A tryptophan on a short helix is the landmark of this site, with a phenylalanine one turn away, acidic side chains around it and arginines on the neighbouring strand. The target is a secreted protein from Stenotrophomonas, or possibly one domain of it.

Target sequence: MKMSALPIGLTCALLMAPPVQAFPYVDLIDYPHQEANWDRFFALEGRLQHGFDAICGDTFCEGEYSDIRALRLRCSVDAVRGTVHECLWAFAASDLAVTPADGTVVARQPTWLCRLPLVAGTPVEAFHAALAARNPLHDPLPGTSQSAYDGLTECIY

Starting 64-residue minibinder: MTIVEQLEEFVKEEASDEQYELFLEQLAEAKAAFGDNPTLEQIMLYVDIENKKAVLKFERLLAQ

The two are predicted to dock like this:
Amino acid sequence: MKMSALPIGLTCALLMAPPVQAFPYVDLIDYPHQEANWDRFFALEGRLQHGFDAICGDTFCEGEYSDIRALRLRCSVDAVRGTVHECLWAFAASDLAVTPADGTVVARQPTWLCRLPLVAGTPVEAFHAALAARNPLHDPLPGTSQSAYDGLTECIY
Amino acid sequence: MTIVEQLEEFVKEEASDEQYELFLEQLAEAKAAFGDNPTLEQIMLYVDIENKKAVLKFERLLAQ
């Protein structure tokens, strides 16, 4: 039961931001640094995952691996300029095969780190706006004709 | 206590009873896919947005 909540239990040291020049890059999920931005980022990640899942069976999952799963997206932001620096999107799959010559069962468990084909200096708000559709996988990224899908074809294939 | 058990206690204290029950269902799916001690990143693949926020808060408290 709270009796009083007015005093901040943390010291002034937690209110001291590091120098901007020393730590210029932050995670996109923290830019701007608000809890409401977490909702926006997780929604973006979810839309991209859904987009991939919707097409995998007819594209990337028709080849060597039928079970490629989109994992996490992580983007760095230049907090001084408010621009996305890079985004990597992780994927994984597995396959088990019998070696005809000797009967060995071989496991293959590849992972991919796919880069989004961003133009340098892409503003954070433009990035979110470009990917706001319900399925943004094929939508052009800011300032380019390339999409997240194009980045996957260069990475997974 | 494992990291997963600590996370369960954290979510129990932070979430409504209804959201905590949903978390347990989502965690069970992650365990079915990855074993009894999935990583926080593996758990993130199975939880809804509200529970993703809880996992992120937990992860940041561990980093302190």

All structures and binding effects described here were computed, and none is an experimental observation. Each trial made substitutions in the binder, working from the best design so far, called the template.

## Trial 1: Leu56Ile

Leu56Ile was predicted to be harmful. On the binder's fourth helix, Leu56 had rested against target Ile29 and Trp38, whereas the variant could not be placed with confidence. Isoleucine branches closer to the backbone, which may have suited this helical position less well.

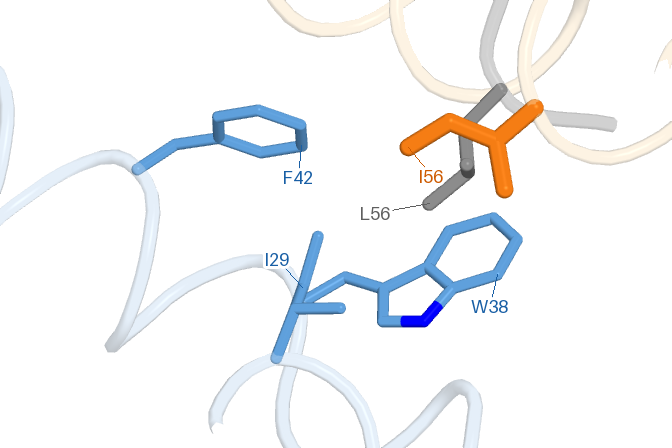
Leu56Ile, with the old side chain in gray, the new one in orange and target Ile29, Trp38 and Phe42 in blue. The close-ups each come from a single predicted structure, whose polar contacts are dashed; some don't hold up in repeat predictions, and the text doesn't count them.

## Trial 2: Arg60Ala

Arg60Ala made the modelled interaction much weaker. Arg60, one turn further along helix 4, had formed a salt bridge with target Asp30. Alanine offers neither charge nor reach, which probably explains why no reliable binding mode emerged.

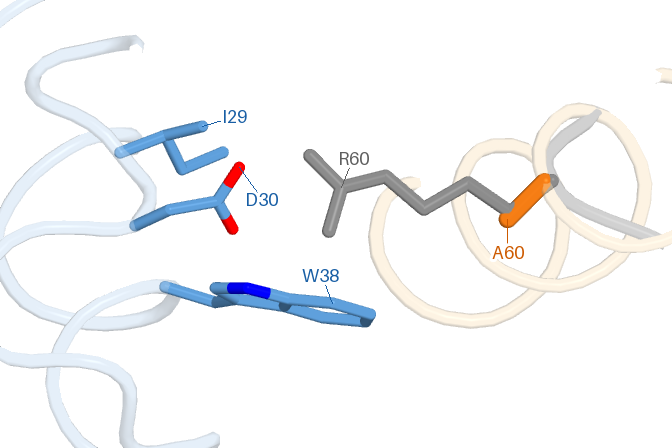
Arg60Ala, laid onto the earlier design's pose, with target Ile29, Asp30 and Trp38.

## Trial 3: Ala33Ser

Ala33Ser was predicted to be helpful and entered the template. Neither side chain at this helix 2 position touched the target consistently, so the contacts did not explain the gain.

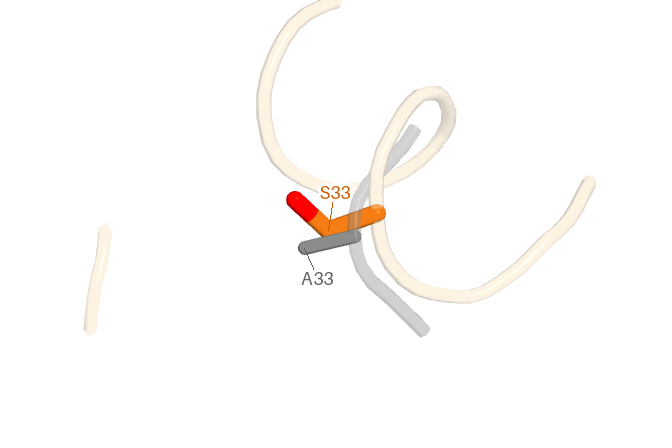
Ala33Ser, with no target residue near enough to draw.

## Trial 4: Leu56Tyr

With Leu56Tyr, the modelled interaction got weaker. In this template the leucine lay against target Trp38 and Phe42. Tyrosine kept both, reached Ile29 and hydrogen-bonded to Asp30. Meanwhile, target Arg72 exchanged its salt bridge with binder Glu41 for one with Glu59. The richer local contacts gave no clear reason for the setback.

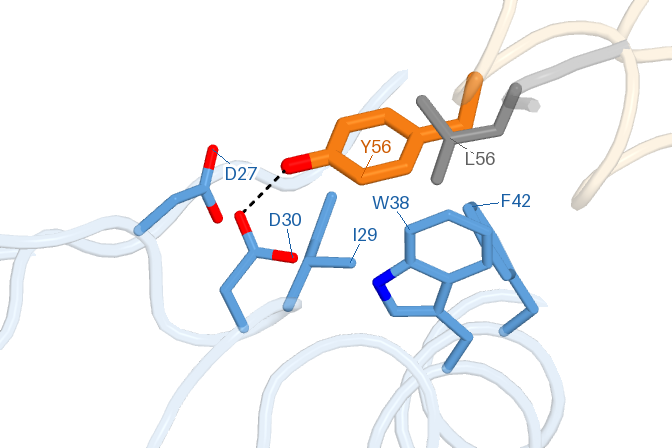
Leu56Tyr among target Asp27, Ile29, Asp30, Trp38 and Phe42.

## Trial 5: Lys53Gln/Leu56Tyr

Lys53Gln/Leu56Tyr was predicted to be very harmful, and the binder's placement became uncertain. Lys53, on helix 4, had lain along target Trp38 and Phe42 while pairing with Asp39. The pair fared worse than tyrosine alone, suggesting a cost to losing that lysine.

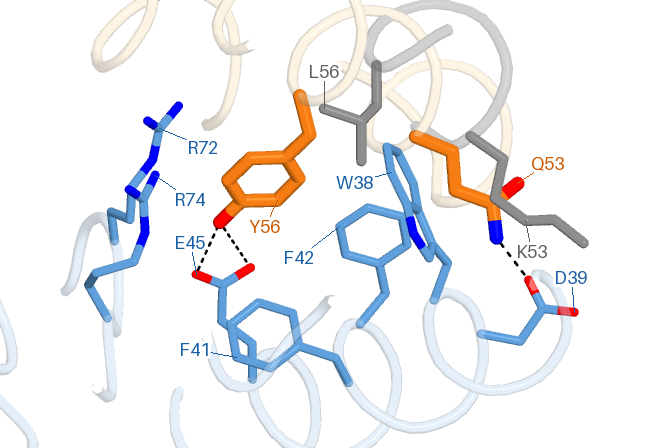
Lys53Gln/Leu56Tyr, with target residues including Trp38, Asp39 and Phe42.

## Trial 6: Leu56Tyr/Lys57His

Leu56Tyr/Lys57His greatly weakened the modelled interaction. Binder Leu56 and Lys57 had both touched target Trp38, and replacing them left no dependable pose. Histidine, shorter and mostly neutral, may have been a poor substitute for lysine beside the indole ring.

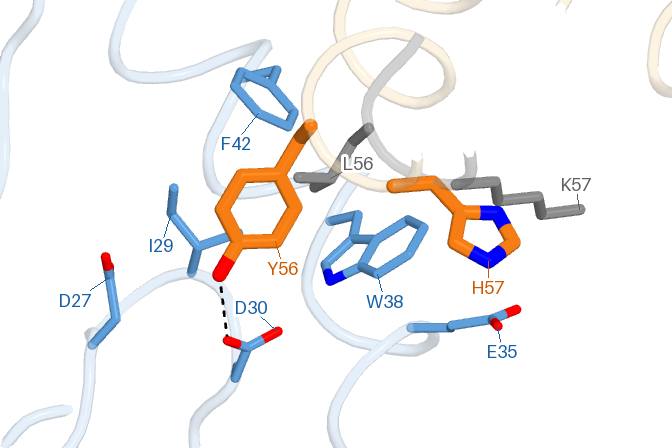
Leu56Tyr/Lys57His, with target residues including Asp30, Glu35 and Trp38.

## Trial 7: Lys53Arg/Leu56Arg

The prediction for Lys53Arg/Leu56Arg was a much weaker interaction. Binder Arg53 formed salt bridges with target Glu35 and Asp39, and binder Arg56 with Asp30. However, both positions lost target Phe42, and position 53 also left Trp38. Extra charge pairing apparently could not replace coverage of the aromatic rings.

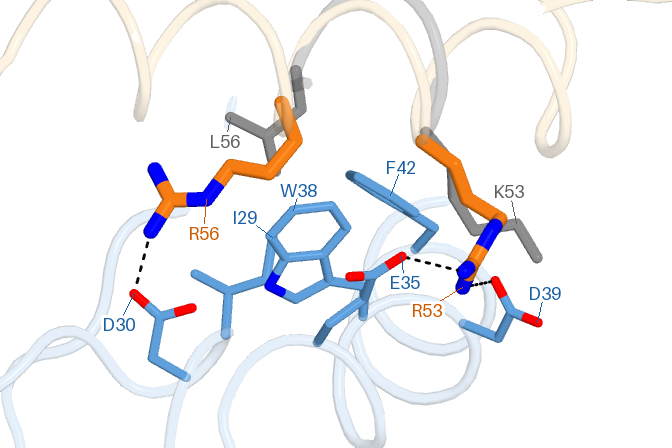
Lys53Arg/Leu56Arg beside target Ile29, Asp30, Glu35, Trp38, Asp39 and Phe42.

## Trial 8: Phe34Trp/Glu41Asp/Leu45Tyr/Arg60Lys

Phe34Trp/Glu41Asp/Leu45Tyr/Arg60Lys strengthened the modelled interaction, and all four substitutions were carried forward. On helix 2, Phe34 had made no lasting contact, but the larger tryptophan reached target Ala92, Ala93, Ser94 and Gln109, with a backbone hydrogen bond to the last. On helix 3, Asp41 kept the salt bridge to target Arg72 and also packed against it, while Tyr45 added target Arg69 to the existing Leu71 contact. Binder Lys60 retained target Asp30 and touched Trp38.

Elsewhere, binder Glu59 gained a salt bridge with target Arg72, and binder Lys52 lost its bridge to Glu45. The wider footprint plausibly helped, although no single substitution could be credited.

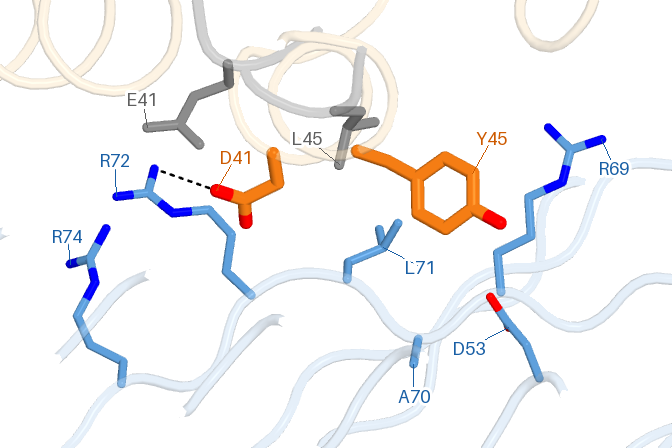
Glu41Asp and Leu45Tyr, with target residues including Arg69, Leu71 and Arg72.

## Trial 9: Glu59Gln

Glu59Gln was predicted to be very harmful. From helix 4, Glu59 had bridged target Arg72 and Arg74, and the variant found no convincing pose. Glutamine is nearly the same size, so the missing negative charge was the likely cause.

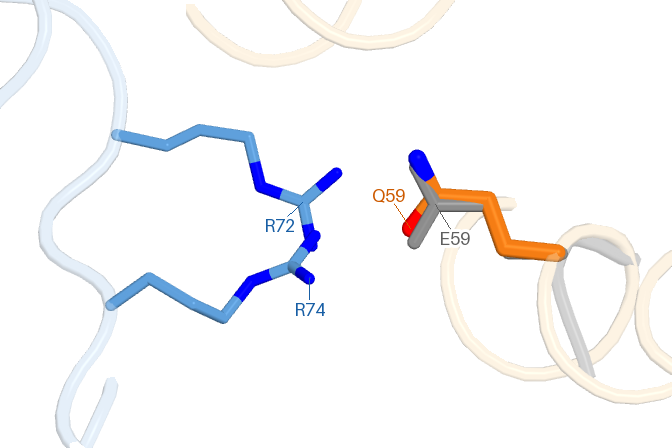
Glu59Gln, superimposed on the earlier design's pose, with target Arg72 and Arg74.

## Trial 10: Met44Gln/Glu59Tyr

Met44Gln/Glu59Tyr left the modelled interaction weaker. Met44, on helix 3, had packed against target Phe42 and Arg72, whereas glutamine only grazed Phe42. Binder Tyr59 made no persistent contact in place of the glutamate's salt bridges. Either loss could have contributed.

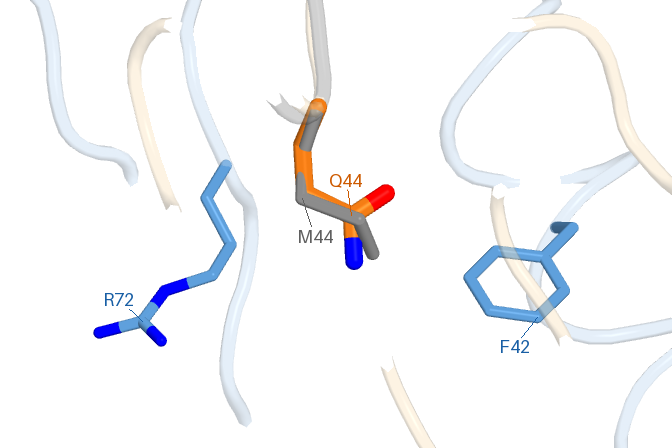
Met44Gln beside target Phe42 and Arg72.

## Trial 11: Asp41Leu/Gln42Arg/Leu56Phe/Glu59Gly

Asp41Leu/Gln42Arg/Leu56Phe/Glu59Gly was predicted to do great harm, and no trustworthy complex emerged. Binder Gln42 had merely brushed target Leu71, but Asp41 and Glu59 had both paired with target Arg72. Removing those acids was a plausible cause, though inseparable from the other changes.

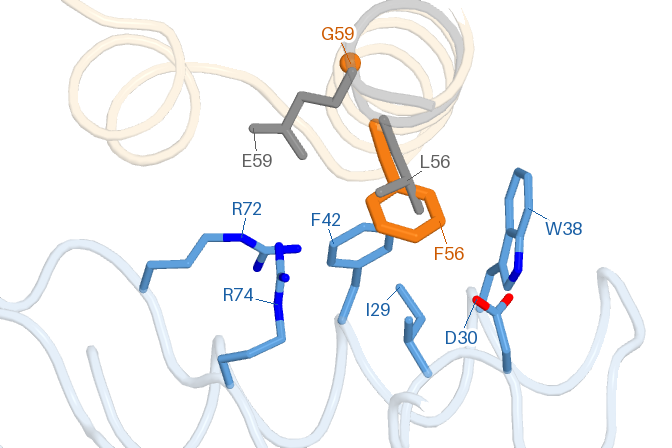
Leu56Phe and Glu59Gly, with target residues including Trp38, Arg72 and Arg74.

## Trial 12: Ser33Asn/Ile49Val/Lys53Ile/Leu56Lys

The modelled interaction got far weaker with Ser33Asn/Ile49Val/Lys53Ile/Leu56Lys. In the template, Ser33 now hydrogen-bonded to target Arg69 and Ser94, while the three helix 4 residues together covered target Ile29, Trp38, Asp39 and Phe42. The variant's pose was too uncertain to show which loss mattered.

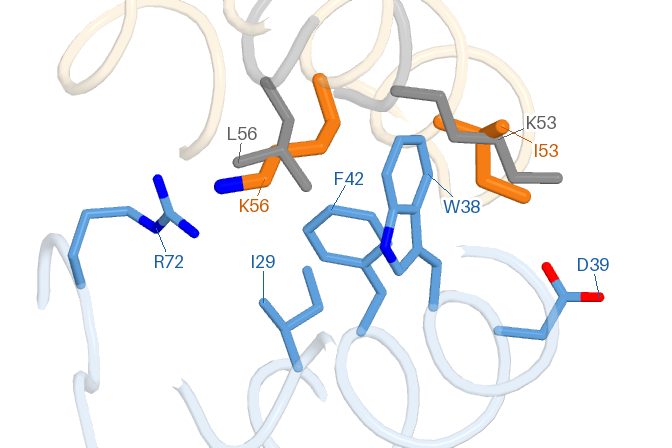
Lys53Ile and Leu56Lys, with target residues including Ile29, Trp38 and Asp39.

## Trial 13: Ala15Ser/Lys53Gln

Ala15Ser/Lys53Gln was predicted to be very harmful and left the binding mode unresolved. Ala15 sat in a binder loop without stable target contacts, so suspicion fell on losing Lys53, which had touched target Trp38 and formed a salt bridge with Asp39.

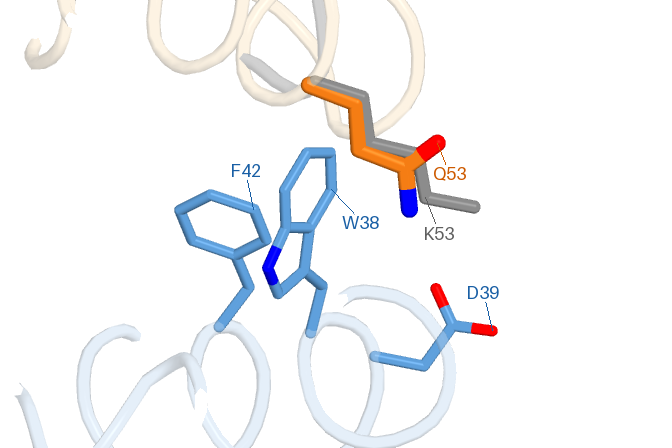
Lys53Gln, laid onto the earlier design's pose, with target Trp38, Asp39 and Phe42.

## Trial 14: Tyr46Gln/Ile49Phe

Tyr46Gln/Ile49Phe was predicted to be harmless but brought no gain, so the template stayed. On helix 3, Tyr46's hydrogen bond to target Arg69 gave way to a glancing contact. Binder Phe49 kept the isoleucine's contact with target Phe42 but not Asp39. Both positions seemed tolerant, unless opposing effects cancelled.

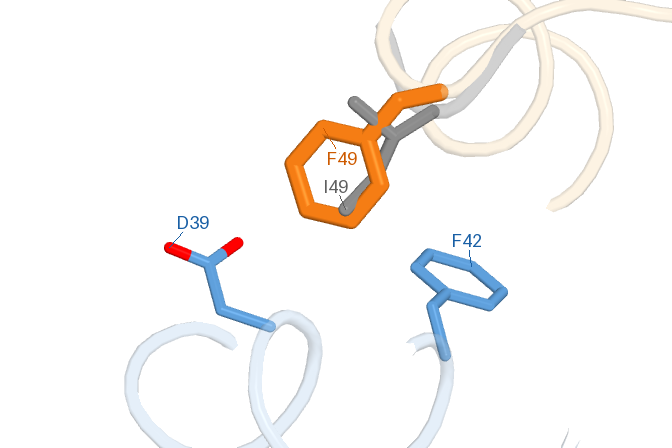
Ile49Phe next to target Asp39 and Phe42.

## Trial 15: Met44His/Leu56Tyr

Met44His/Leu56Tyr made the modelled interaction stronger and became the template. His44 preserved methionine's packing against target Phe42 and Arg72 and added hydrogen bonds to Glu45 and Arg72, fitting for a ring that can both donate and accept. Tyr56 kept target Ile29 and Trp38, added Phe42 and hydrogen-bonded to Asp30.

Tyrosine alone had been predicted to be harmful in trial 4 with the same local contacts. The difference may have come from His44, from the trial 8 substitutions, or from both.

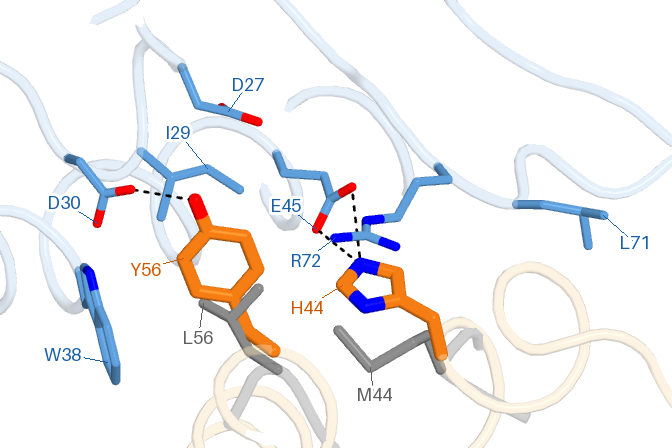
Met44His/Leu56Tyr, with target residues including Asp30, Trp38, Glu45 and Arg72.

## Trial 16: Asp41Asn/Lys52Ile/Tyr56Leu/Lys60Arg

Asp41Asn/Lys52Ile/Tyr56Leu/Lys60Arg was predicted to be very harmful, with no well-defined pose. It removed a charge facing target Arg72, a lysine lying against Phe42 and the hydroxyl bonded to Asp30. Binder Leu56 and Arg60 had served in earlier templates, which pointed tentatively to positions 41 and 52.

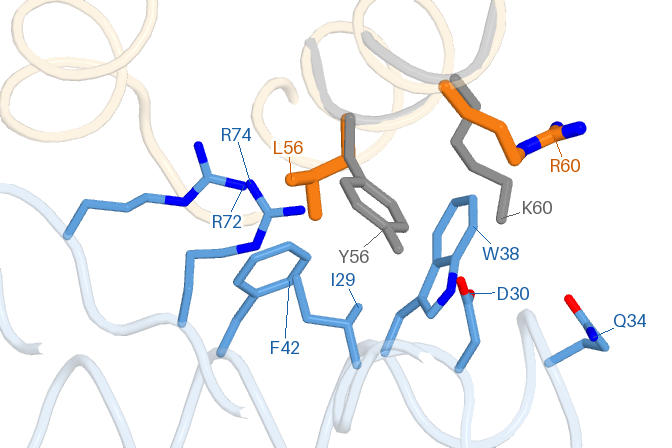
Tyr56Leu and Lys60Arg, overlaid on the earlier design's pose, with target residues including Ile29, Asp30 and Trp38.

## Trial 17: Tyr45Val/Lys57Tyr

Tyr45Val/Lys57Tyr sharply weakened the modelled interaction. Valine retained target Leu71 but lost Arg69 and Ala70, and Tyr57 kept neither the lysine's salt bridge to target Glu35 nor its contact with Trp38. Binder Trp34 also slipped off target Gln109. Thinning both ends of the interface probably accounted for the result.

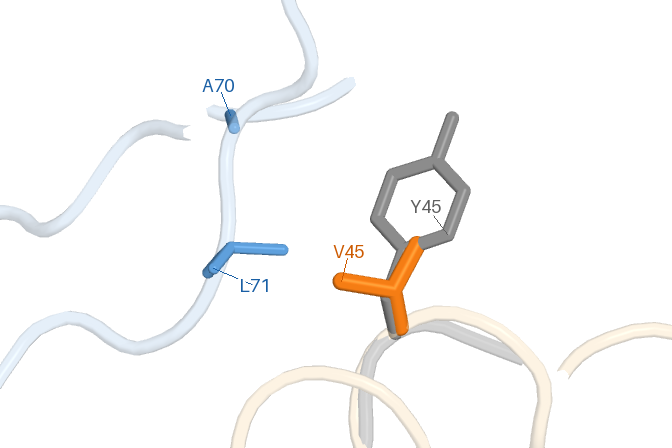
Tyr45Val, with the old binder laid onto the new pose, beside target Ala70 and Leu71.

## What the target wants

The best design came from trial 15. It had a confidently modelled interface and was predicted to be far better than the start, carrying Ala33Ser/Phe34Trp/Glu41Asp/Met44His/Leu45Tyr/Leu56Tyr/Arg60Lys.

Final sequence: MTIVEQLEEFVKEEASDEQYELFLEQLAEAKASWGDNPTLDQIHYYVDIENKKAVYKFEKLLAQ

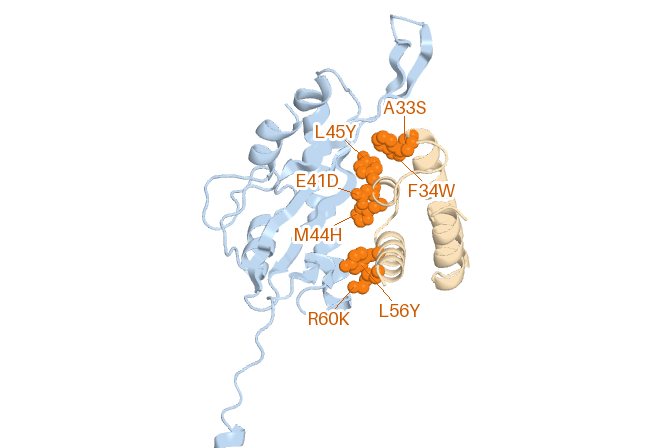
The final complex, with the target in pale blue, the binder in pale orange and side chains changed from the start as orange spheres.

The predictions favor a helix that covers target Trp38 and Phe42 from binder positions 49, 52, 53, 56 and 57, with complementary charges around it. Binder Lys53 and Lys57 supply both packing and charge, pairing with target Asp39 and Glu35, while lysine or arginine at 60 meets Asp30. Opposite target Arg72 and Arg74, acids are favored at 41 and especially 59.

The favored combinations also include Trp34 and Tyr45, whose large rings reach the target's strands, and His44 together with Tyr56, though their individual benefits remain unproven. Positions 46 and 49 appear to allow variation. The predictions argue against neutralizing the paired charges, placing isoleucine at 56, or giving up contact with the target's aromatic rings for extra salt bridges.